The target was MJ0540, an uncharacterized protein from Methanocaldococcus jannaschii, with the sequence: MEEIIDVKNPKEVIEYLNNIDVDEYVEIYFGRVHVEGRLMHYNDGLIRLVHEKYGIIEVEIEKILDDLLELVHSNGEKRVVLRFY

The starting design was a 92-residue minibinder: MTREEAKALVEKYRKEVGLKLIELDFEEGELKLAGELEGRLSVEILGIEKDGEIAKFTIIKKLDNLTHVFVIEAEELEKTLEELKEWVKRNR

Structure prediction before any mutation:
């Protein structure tokens, strides 16, 4: 099941991130960068993802908020797309 | 900061730490500088030039299986390059 959430304030993405469980899949698009992986850790403005091929990816999410285009959260039950309009 | 200013700063620090230049490339309005050491450590700096100025840089630094991605304001580039220099020294 897919849900699309149009966000206006980047801080809504921060609030959503606090509700993602460890090992759920996350994709982040900002500027011309795309990173993805299973959530390993999120705290203090830092998100850490594990990608099977690329290893551990750390992103300072609060520093990229102004450039954030889309965040995708998925697990075996749902896929949620947060996008800016 | 102009693209030429950014290139000059990055080249100065690359030479100081001995990173092999892997890529200096651009499409219209972009700057990408990449350097590596022995395939294990790499630094990429991406900036988008608009109206002759780059306002922000995306920094991608990789060591072994760890990739760290963050964005800085252009005013922080010189300080960030000093930090990257020390990071390279610690991990040579």
């Amino acid at each position: 099941m897919e849900e699309i959430i149009d966000v206006k304030n980047p801080k809504e993405v921060i609030e959503y991130l606090n509700n993602i469980d460890v090992d759920e899949y996350v994709e982040i698009y900002f500027g011309r960068v795309h990173v993805e992986g299973r959530l390993m850790h999120y705290n203090d403005g830092l998100i850490r993802l594990v990608h099977e091929k690329y290893g551990i990816i750390e992103v300072e999410i609060e520093k990229i908020l102004d450039d954030l285009l889309e965040l995708v959260h998925s697990n075996g039950e749902k896929r949620v797309v947060l996008r800016f309009y | 900061m102009t693209r030429e200013e950014a290139k000059a700063l990055v080249e100065k620090y690359r030479k100081e730490v001995g990173l092999k230049l892997i890529e200096l490339d651009f499409e219209e309005g972009e700057l990408k500088l990449a350097g590596e050491l022995e395939g294990r450590l790499s630094v990429e700096i991406l900036g988008i030039e608009k109206d002759g100025e780059i306002a922000k840089f995306t920094i991608i630094k990789k060591l072994d299986n760890l990739t760290h991605v963050f964005v800085i304001e252009a005013e922080e580039l010189e300080k960030t390059l000093e930090e990257l220099k020390e990071w390279v020294k610690r991990n040579r």

The site lay mainly on the strands and loops of target Y29–E36 and Y54–E60, together with helical residues between target K63 and D67. All structures and effects on binding were computed, and none was tested experimentally. Every mutation below was in the binder, and target residues are marked as such.

Trial 1 introduced K56D in strand 3 and T67M/H68R in strand 4. The starting design could not be placed reliably on the target, so the original residues had no assignable contacts. Taken as a set, the mutations appeared neutral for predicted binding. The placement remained uncertain, and they were not kept.

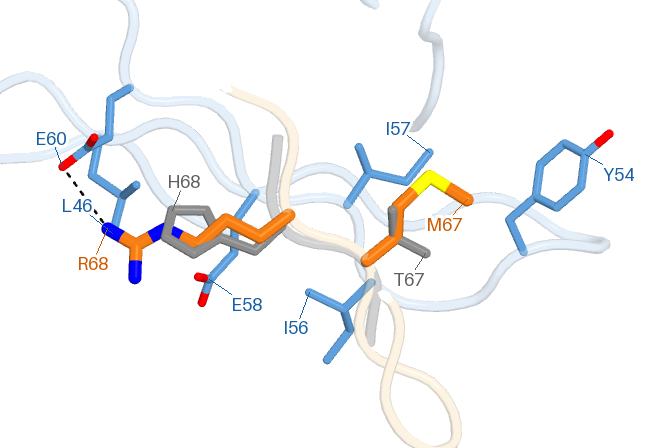
T67M/H68R near target Y54, I56, I57, E58 and E60, with old side chains in gray, new ones in orange and target residues in blue. Each close-up shows one of several predicted models, with close polar atoms joined by dashes; a bond that most other predictions lack is treated as absent in the text.

Trial 2 assessed L66T/V71K, replacing two hydrophobic strand 4 residues of unknown contacts with a polar and a charged one. The binder was predicted to underperform the starting design. No dependable pose emerged, although the loss of nonpolar surface was a plausible cause.

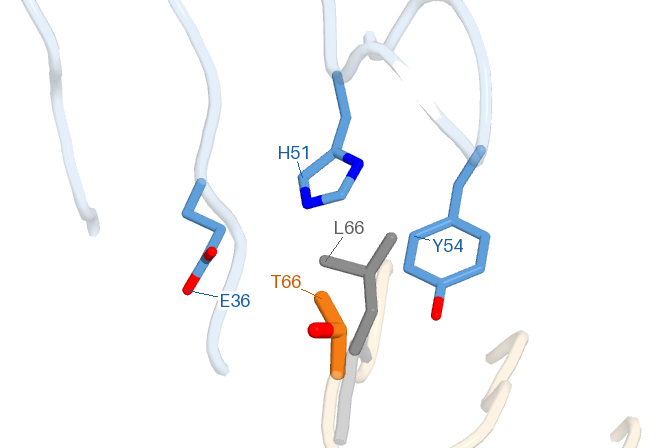
L66T near target E36, H51 and Y54, with the old binder laid onto the new pose.

Trial 3 combined V10A in helix 1 with E28D/E30I in a loop, again at positions without known partners. Carrying these mutations, the binder formed a modeled interaction that roughly matched that of the starting design. Its position was still unresolved, leaving no contacts to interpret.

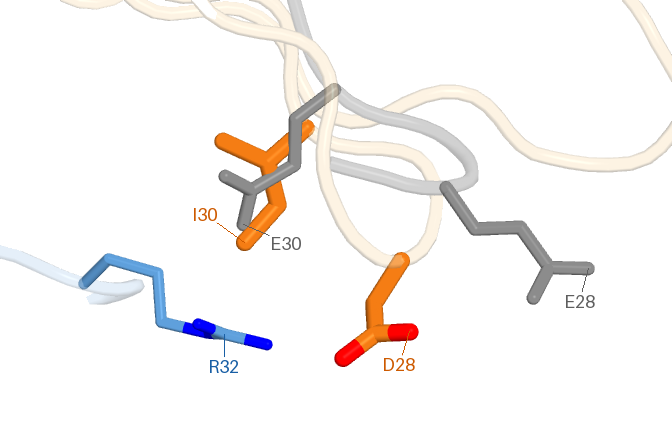
E28D/E30I with target R32.

Trial 4 made L66S/V69R, exchanging two nonpolar strand 4 residues, neither reliably placed, for serine and arginine. With this pair, the predicted hold on the target loosened. The model gave no trustworthy contacts, but the result again suggested a need for hydrophobic side chains on this strand.

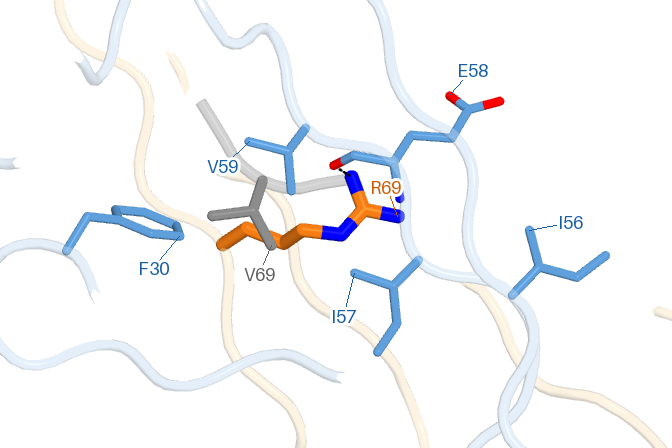
V69R with target F30, I56, I57, E58 and V59.

Trial 5 put three consecutive positive charges on the same strand of the starting design through H68K/V69R/F70R. Taken together, they appeared to disfavor binding in the prediction. The pose stayed uncertain, and either the clustered charge or the lost nonpolar surface could have been responsible.

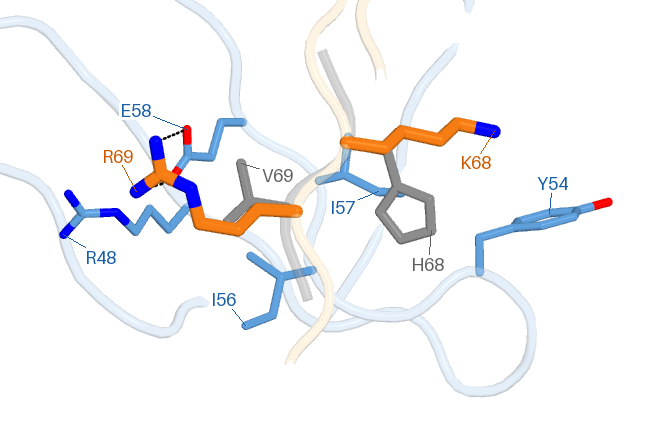
H68K/V69R near target R48, Y54, I56, I57 and E58, with the old binder laid onto the new pose.

Trial 6 assessed K56Y/V69K in strands 3 and 4, where the original contacts were likewise undefined. The binder was predicted to underperform the starting design and did not settle into a pose. Every variant with a positive charge at position 69 had now fared worse, suggesting a nonpolar preference there, although none changed that position alone.

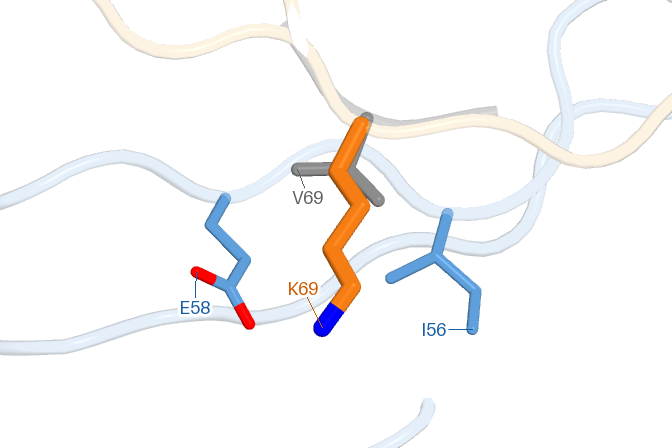
V69K near target I56 and E58, with the old binder laid onto the new pose.

Trial 7 paired L31Y in a loop with T58V in strand 3, neither original residue having an established partner. Carrying L31Y/T58V, the binder formed a stronger predicted interaction and became the best design so far. A credible pose appeared, in which V58 rested against target F30 and V33 while Y31 made no consistent contact. Exchanging a hydroxyl for a methyl group plausibly suited that hydrophobic patch, but the two mutations were not separated.

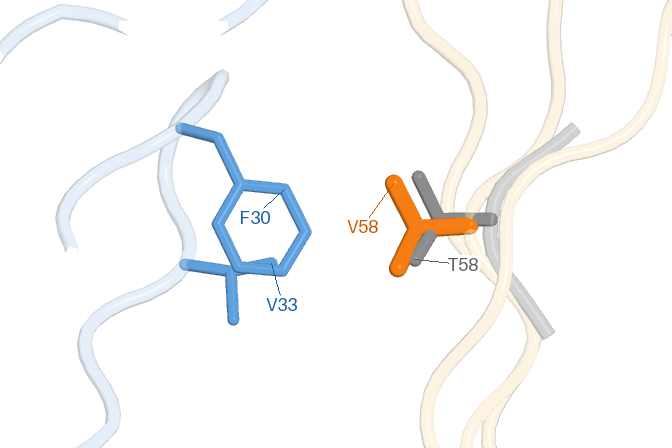
T58V with target F30 and V33.

Trial 8 applied L19D/Y31L/A34K to three loop residues that had no stable contact with the target. With these mutations, the predicted hold tightened slightly, and they were carried forward. The restored L31 lay against target V33, whereas D19 and K34 found no steady partner. Target R32 gained a backbone hydrogen bond from binder E27 and lost its salt bridge to binder E30. The added nonpolar contact may have contributed to the small gain.

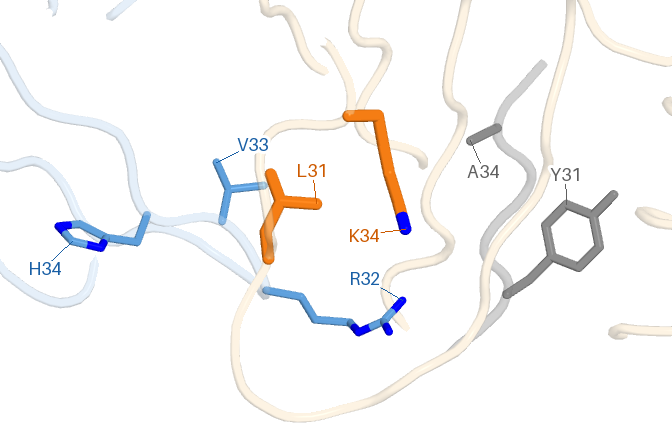
Y31L/A34K near target R32, V33 and H34, with the old binder laid onto the new pose.

Trial 9 made T67F/H68N/V69Y in strand 4. T67 and V69 had paired through their backbones with target I56, E58 and E60, and had touched target I57 and F30, respectively. H68 had contacted target E58 and hydrogen-bonded to target E60. As a set, the mutations appeared neutral for predicted binding and were not kept. The backbone pairing persisted, F67 reached target Y54, N68 hydrogen-bonded to both glutamates, and Y69 spread across target F30, V33, V35, I57 and V59. The loss of backbone bonds from binder E27 and G47 to target R32 may have offset the broader packing.

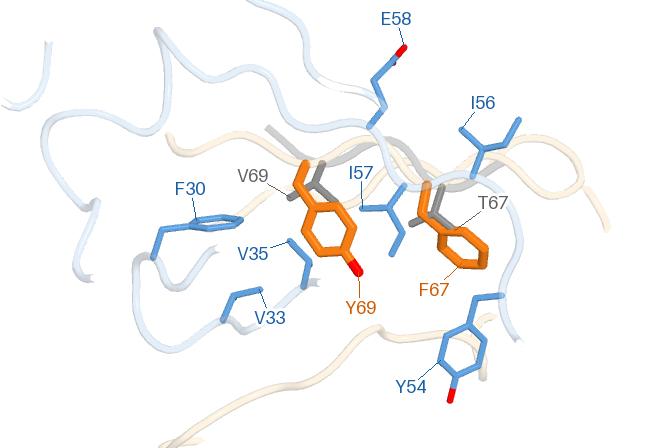
T67F/V69Y with target F30, V33, V35, Y54 and I57.

Trial 10 assessed L31G/G47E. Loop residue L31 had touched target V33, and G47 in strand 2 had made a backbone hydrogen bond to target R32. The binder was predicted to perform like the best design so far, which was retained. G31 formed backbone bonds with target R32 and H34, and E47 replaced the glycine's bond with a salt bridge to target R32. The gains and losses seemed to balance.

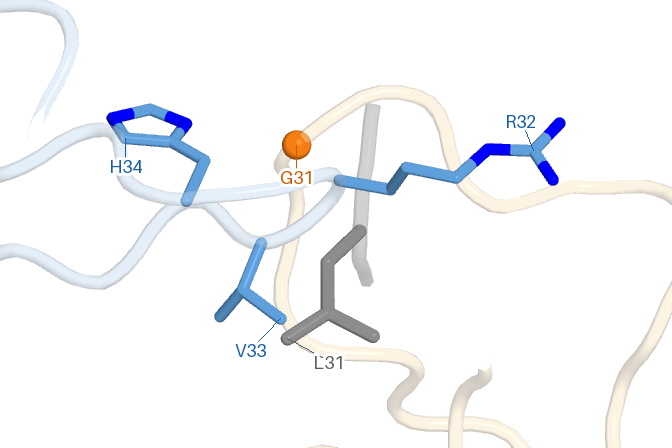
L31G near target R32, V33 and H34, with the old binder laid onto the new pose.

Trial 11 introduced L66D/H68N in strand 4. L66 had lain against target I56 and E58, and H68 against target E58 and E60, with a hydrogen bond to the latter. Carrying this pair, the binder formed a weaker predicted interaction than the best design so far. D66 only grazed target I56, N68 bonded to target E58 alone, and binder V69 lost its backbone bond to target E60. Aspartate probably gave up useful packing while bringing negative charge toward an acidic strand, though its effect was not isolated.

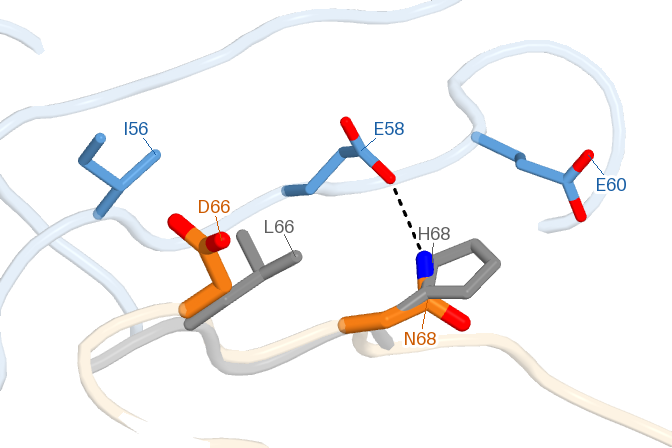
L66D/H68N with target I56, E58 and E60.

Trial 12 combined G29F in a loop with G47P/I48L in strand 2. G47 had bonded through its backbone to target R32, G29 had brushed that arginine, and I48 had made marginal contact with target G31 and D67. With these mutations, the predicted hold loosened. L48 settled against target D67, but F29 and P47 scarcely reached target R32, which lost its bonds to binder positions 27 and 47. Proline restricts the backbone and lacks an amide hydrogen, so it may have disturbed the geometry around the arginine.

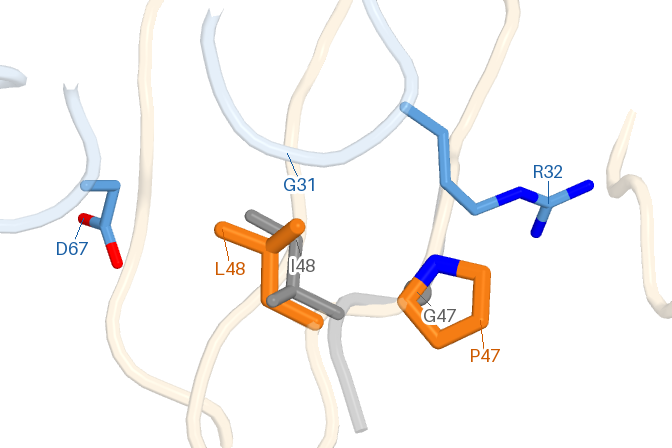
G47P/I48L with target G31, R32 and D67.

Trial 13 made F26Q/T67F. Loop residue F26 had only skimmed target R32, while T67 had touched target I57 and paired with the backbone of target I56 and E58. Taken together, the mutations appeared to favor binding in the model, giving a new best design so far. F67 kept the pairing and contacted both target Y54 and I57, while Q26 had no lasting contact. Binder G29 gained a backbone bond to target R32, and binder L31 and K32 engaged target H34. Either the aromatic packing or the rearranged loop could have helped, and the set containing T67F in trial 9 had brought no gain.

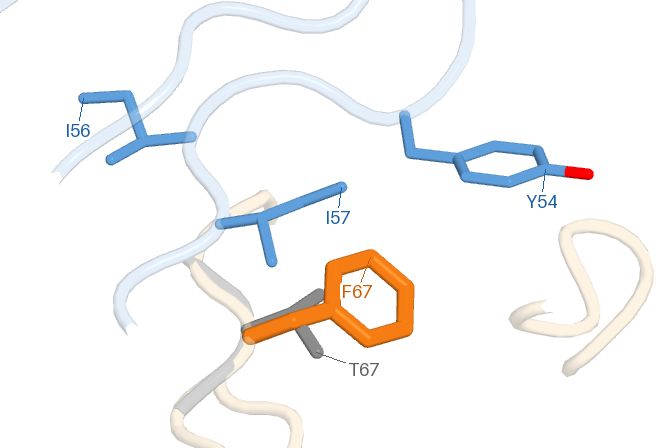
T67F with target Y54, I56 and I57.

Trial 14 assessed K32T/I48Y. Loop residue K32 had rested on target H34, and I48 in strand 2 on target G31. The binder was predicted to underperform the best design so far. T32 made no stable contact, while Y48 lay against target R32 and hydrogen-bonded to its backbone. Binder E28 and E30 gained salt bridges to that arginine, but binder G29 and L31 lost their backbone bonds to the target. The new charge pairs apparently did not compensate for the disrupted loop pairing.

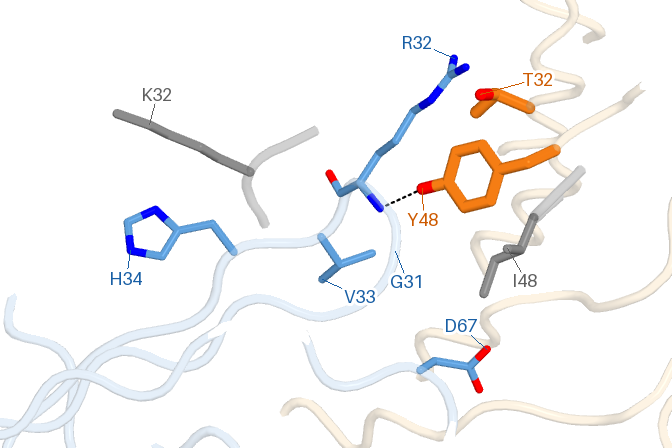
K32T/I48Y with target G31, R32, V33, H34 and D67.

Trial 15 introduced L31Y/H68N. L31 had paired with the backbone of target R32 and H34, and H68 had both packed against and hydrogen-bonded to target E58 and E60. Carrying these mutations, the binder formed a far weaker predicted interaction than the best design so far and could no longer be placed reliably. Each mutation had been tolerated in another combination, in trials 7 and 9, respectively. Disturbing two parts of the interface at once may have caused the drop, but no contacts were available to confirm this.

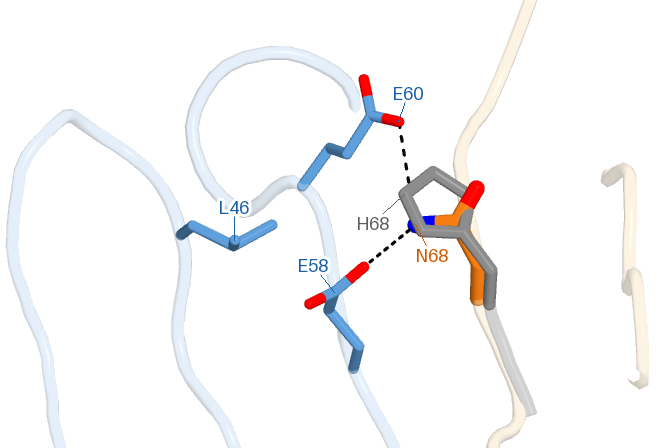
H68N with target L46, E58 and E60.

Trial 16 made Q26I/V58T/F67T. Q26 had lacked a steady partner, V58 had contacted target F30 and V33, and F67 had covered target Y54 and I57. With these mutations, the predicted hold tightened slightly, and they were kept. T58 still touched target V33 and added a hydrogen bond to the backbone of target G31, while T67 retained the strand pairing. I26 only grazed target R32, but binder D25 and I48 gained contacts with it. These gains may have narrowly outweighed the loss of aromatic packing and of contacts with target H34.

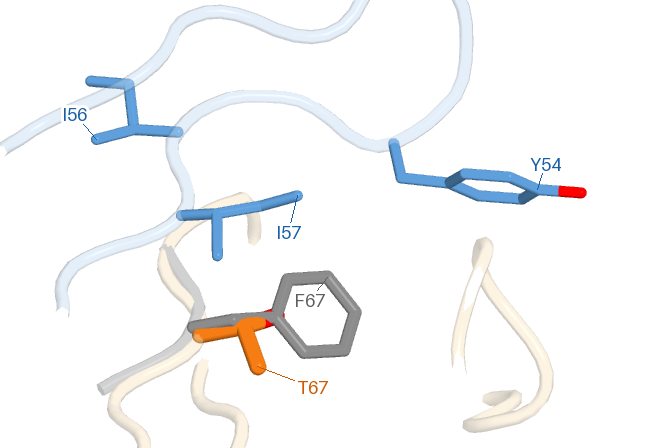
F67T with target Y54, I56 and I57.

The design from trial 16 was the best overall: MTREEAKALVEKYRKEVGDKLIELDIEEGELKLKGELEGRLSVEILGIEKDGEIAKFTIIKKLDNLTHVFVIEAEELEKTLEELKEWVKRNR

It was predicted to bind far better than the starting design, with moderate confidence in the interface. After the reversions, it differed from the start only by L19D/F26I/A34K. In the final model, K34 lay against target H34 and formed a salt bridge with target E36, but the direct contacts of these three residues did not fully explain so large a gain.

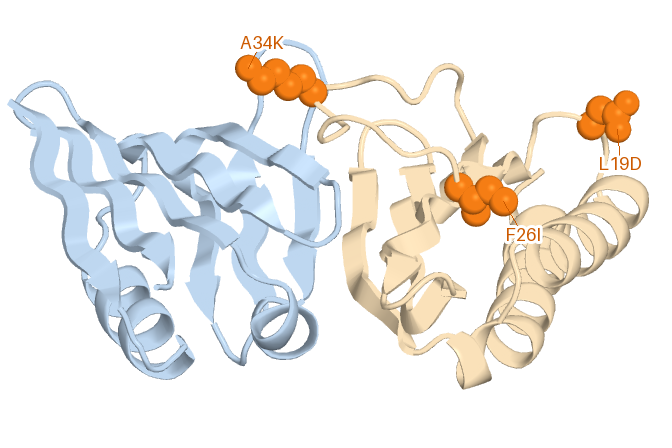
The final complex, with the target in pale blue, the binder in pale orange and side chains that differ from the start as orange spheres.

Overall, the predictions favored a binder that paired its backbone with target I56, E58 and E60 through positions 65, 67 and 69. Nonpolar side chains supported this pairing: L66 against target I56, V69 and V71 against target F30, and I60 against target V33. Histidine at position 68 suited target E58 and E60, while position 67 accepted threonine or phenylalanine and position 58 accepted threonine or valine. A second anchor surrounded target R32 with backbone hydrogen bonds from binder positions 25, 27, 32 and 47. Salt bridges joined binder D25, K34 and K56 to target R32, E36 and D67, respectively.

The predictions disfavored combinations that placed positive charge at position 69 or 71, a small polar or acidic residue at 66, or proline at 47, as well as the pairs K32T/I48Y and, especially, L31Y/H68N. Because mutations always came in groups, these preferences remained inferences. Larger side chains and extra salt bridges brought no predicted advantage in the variants that gave up backbone bonds around target R32.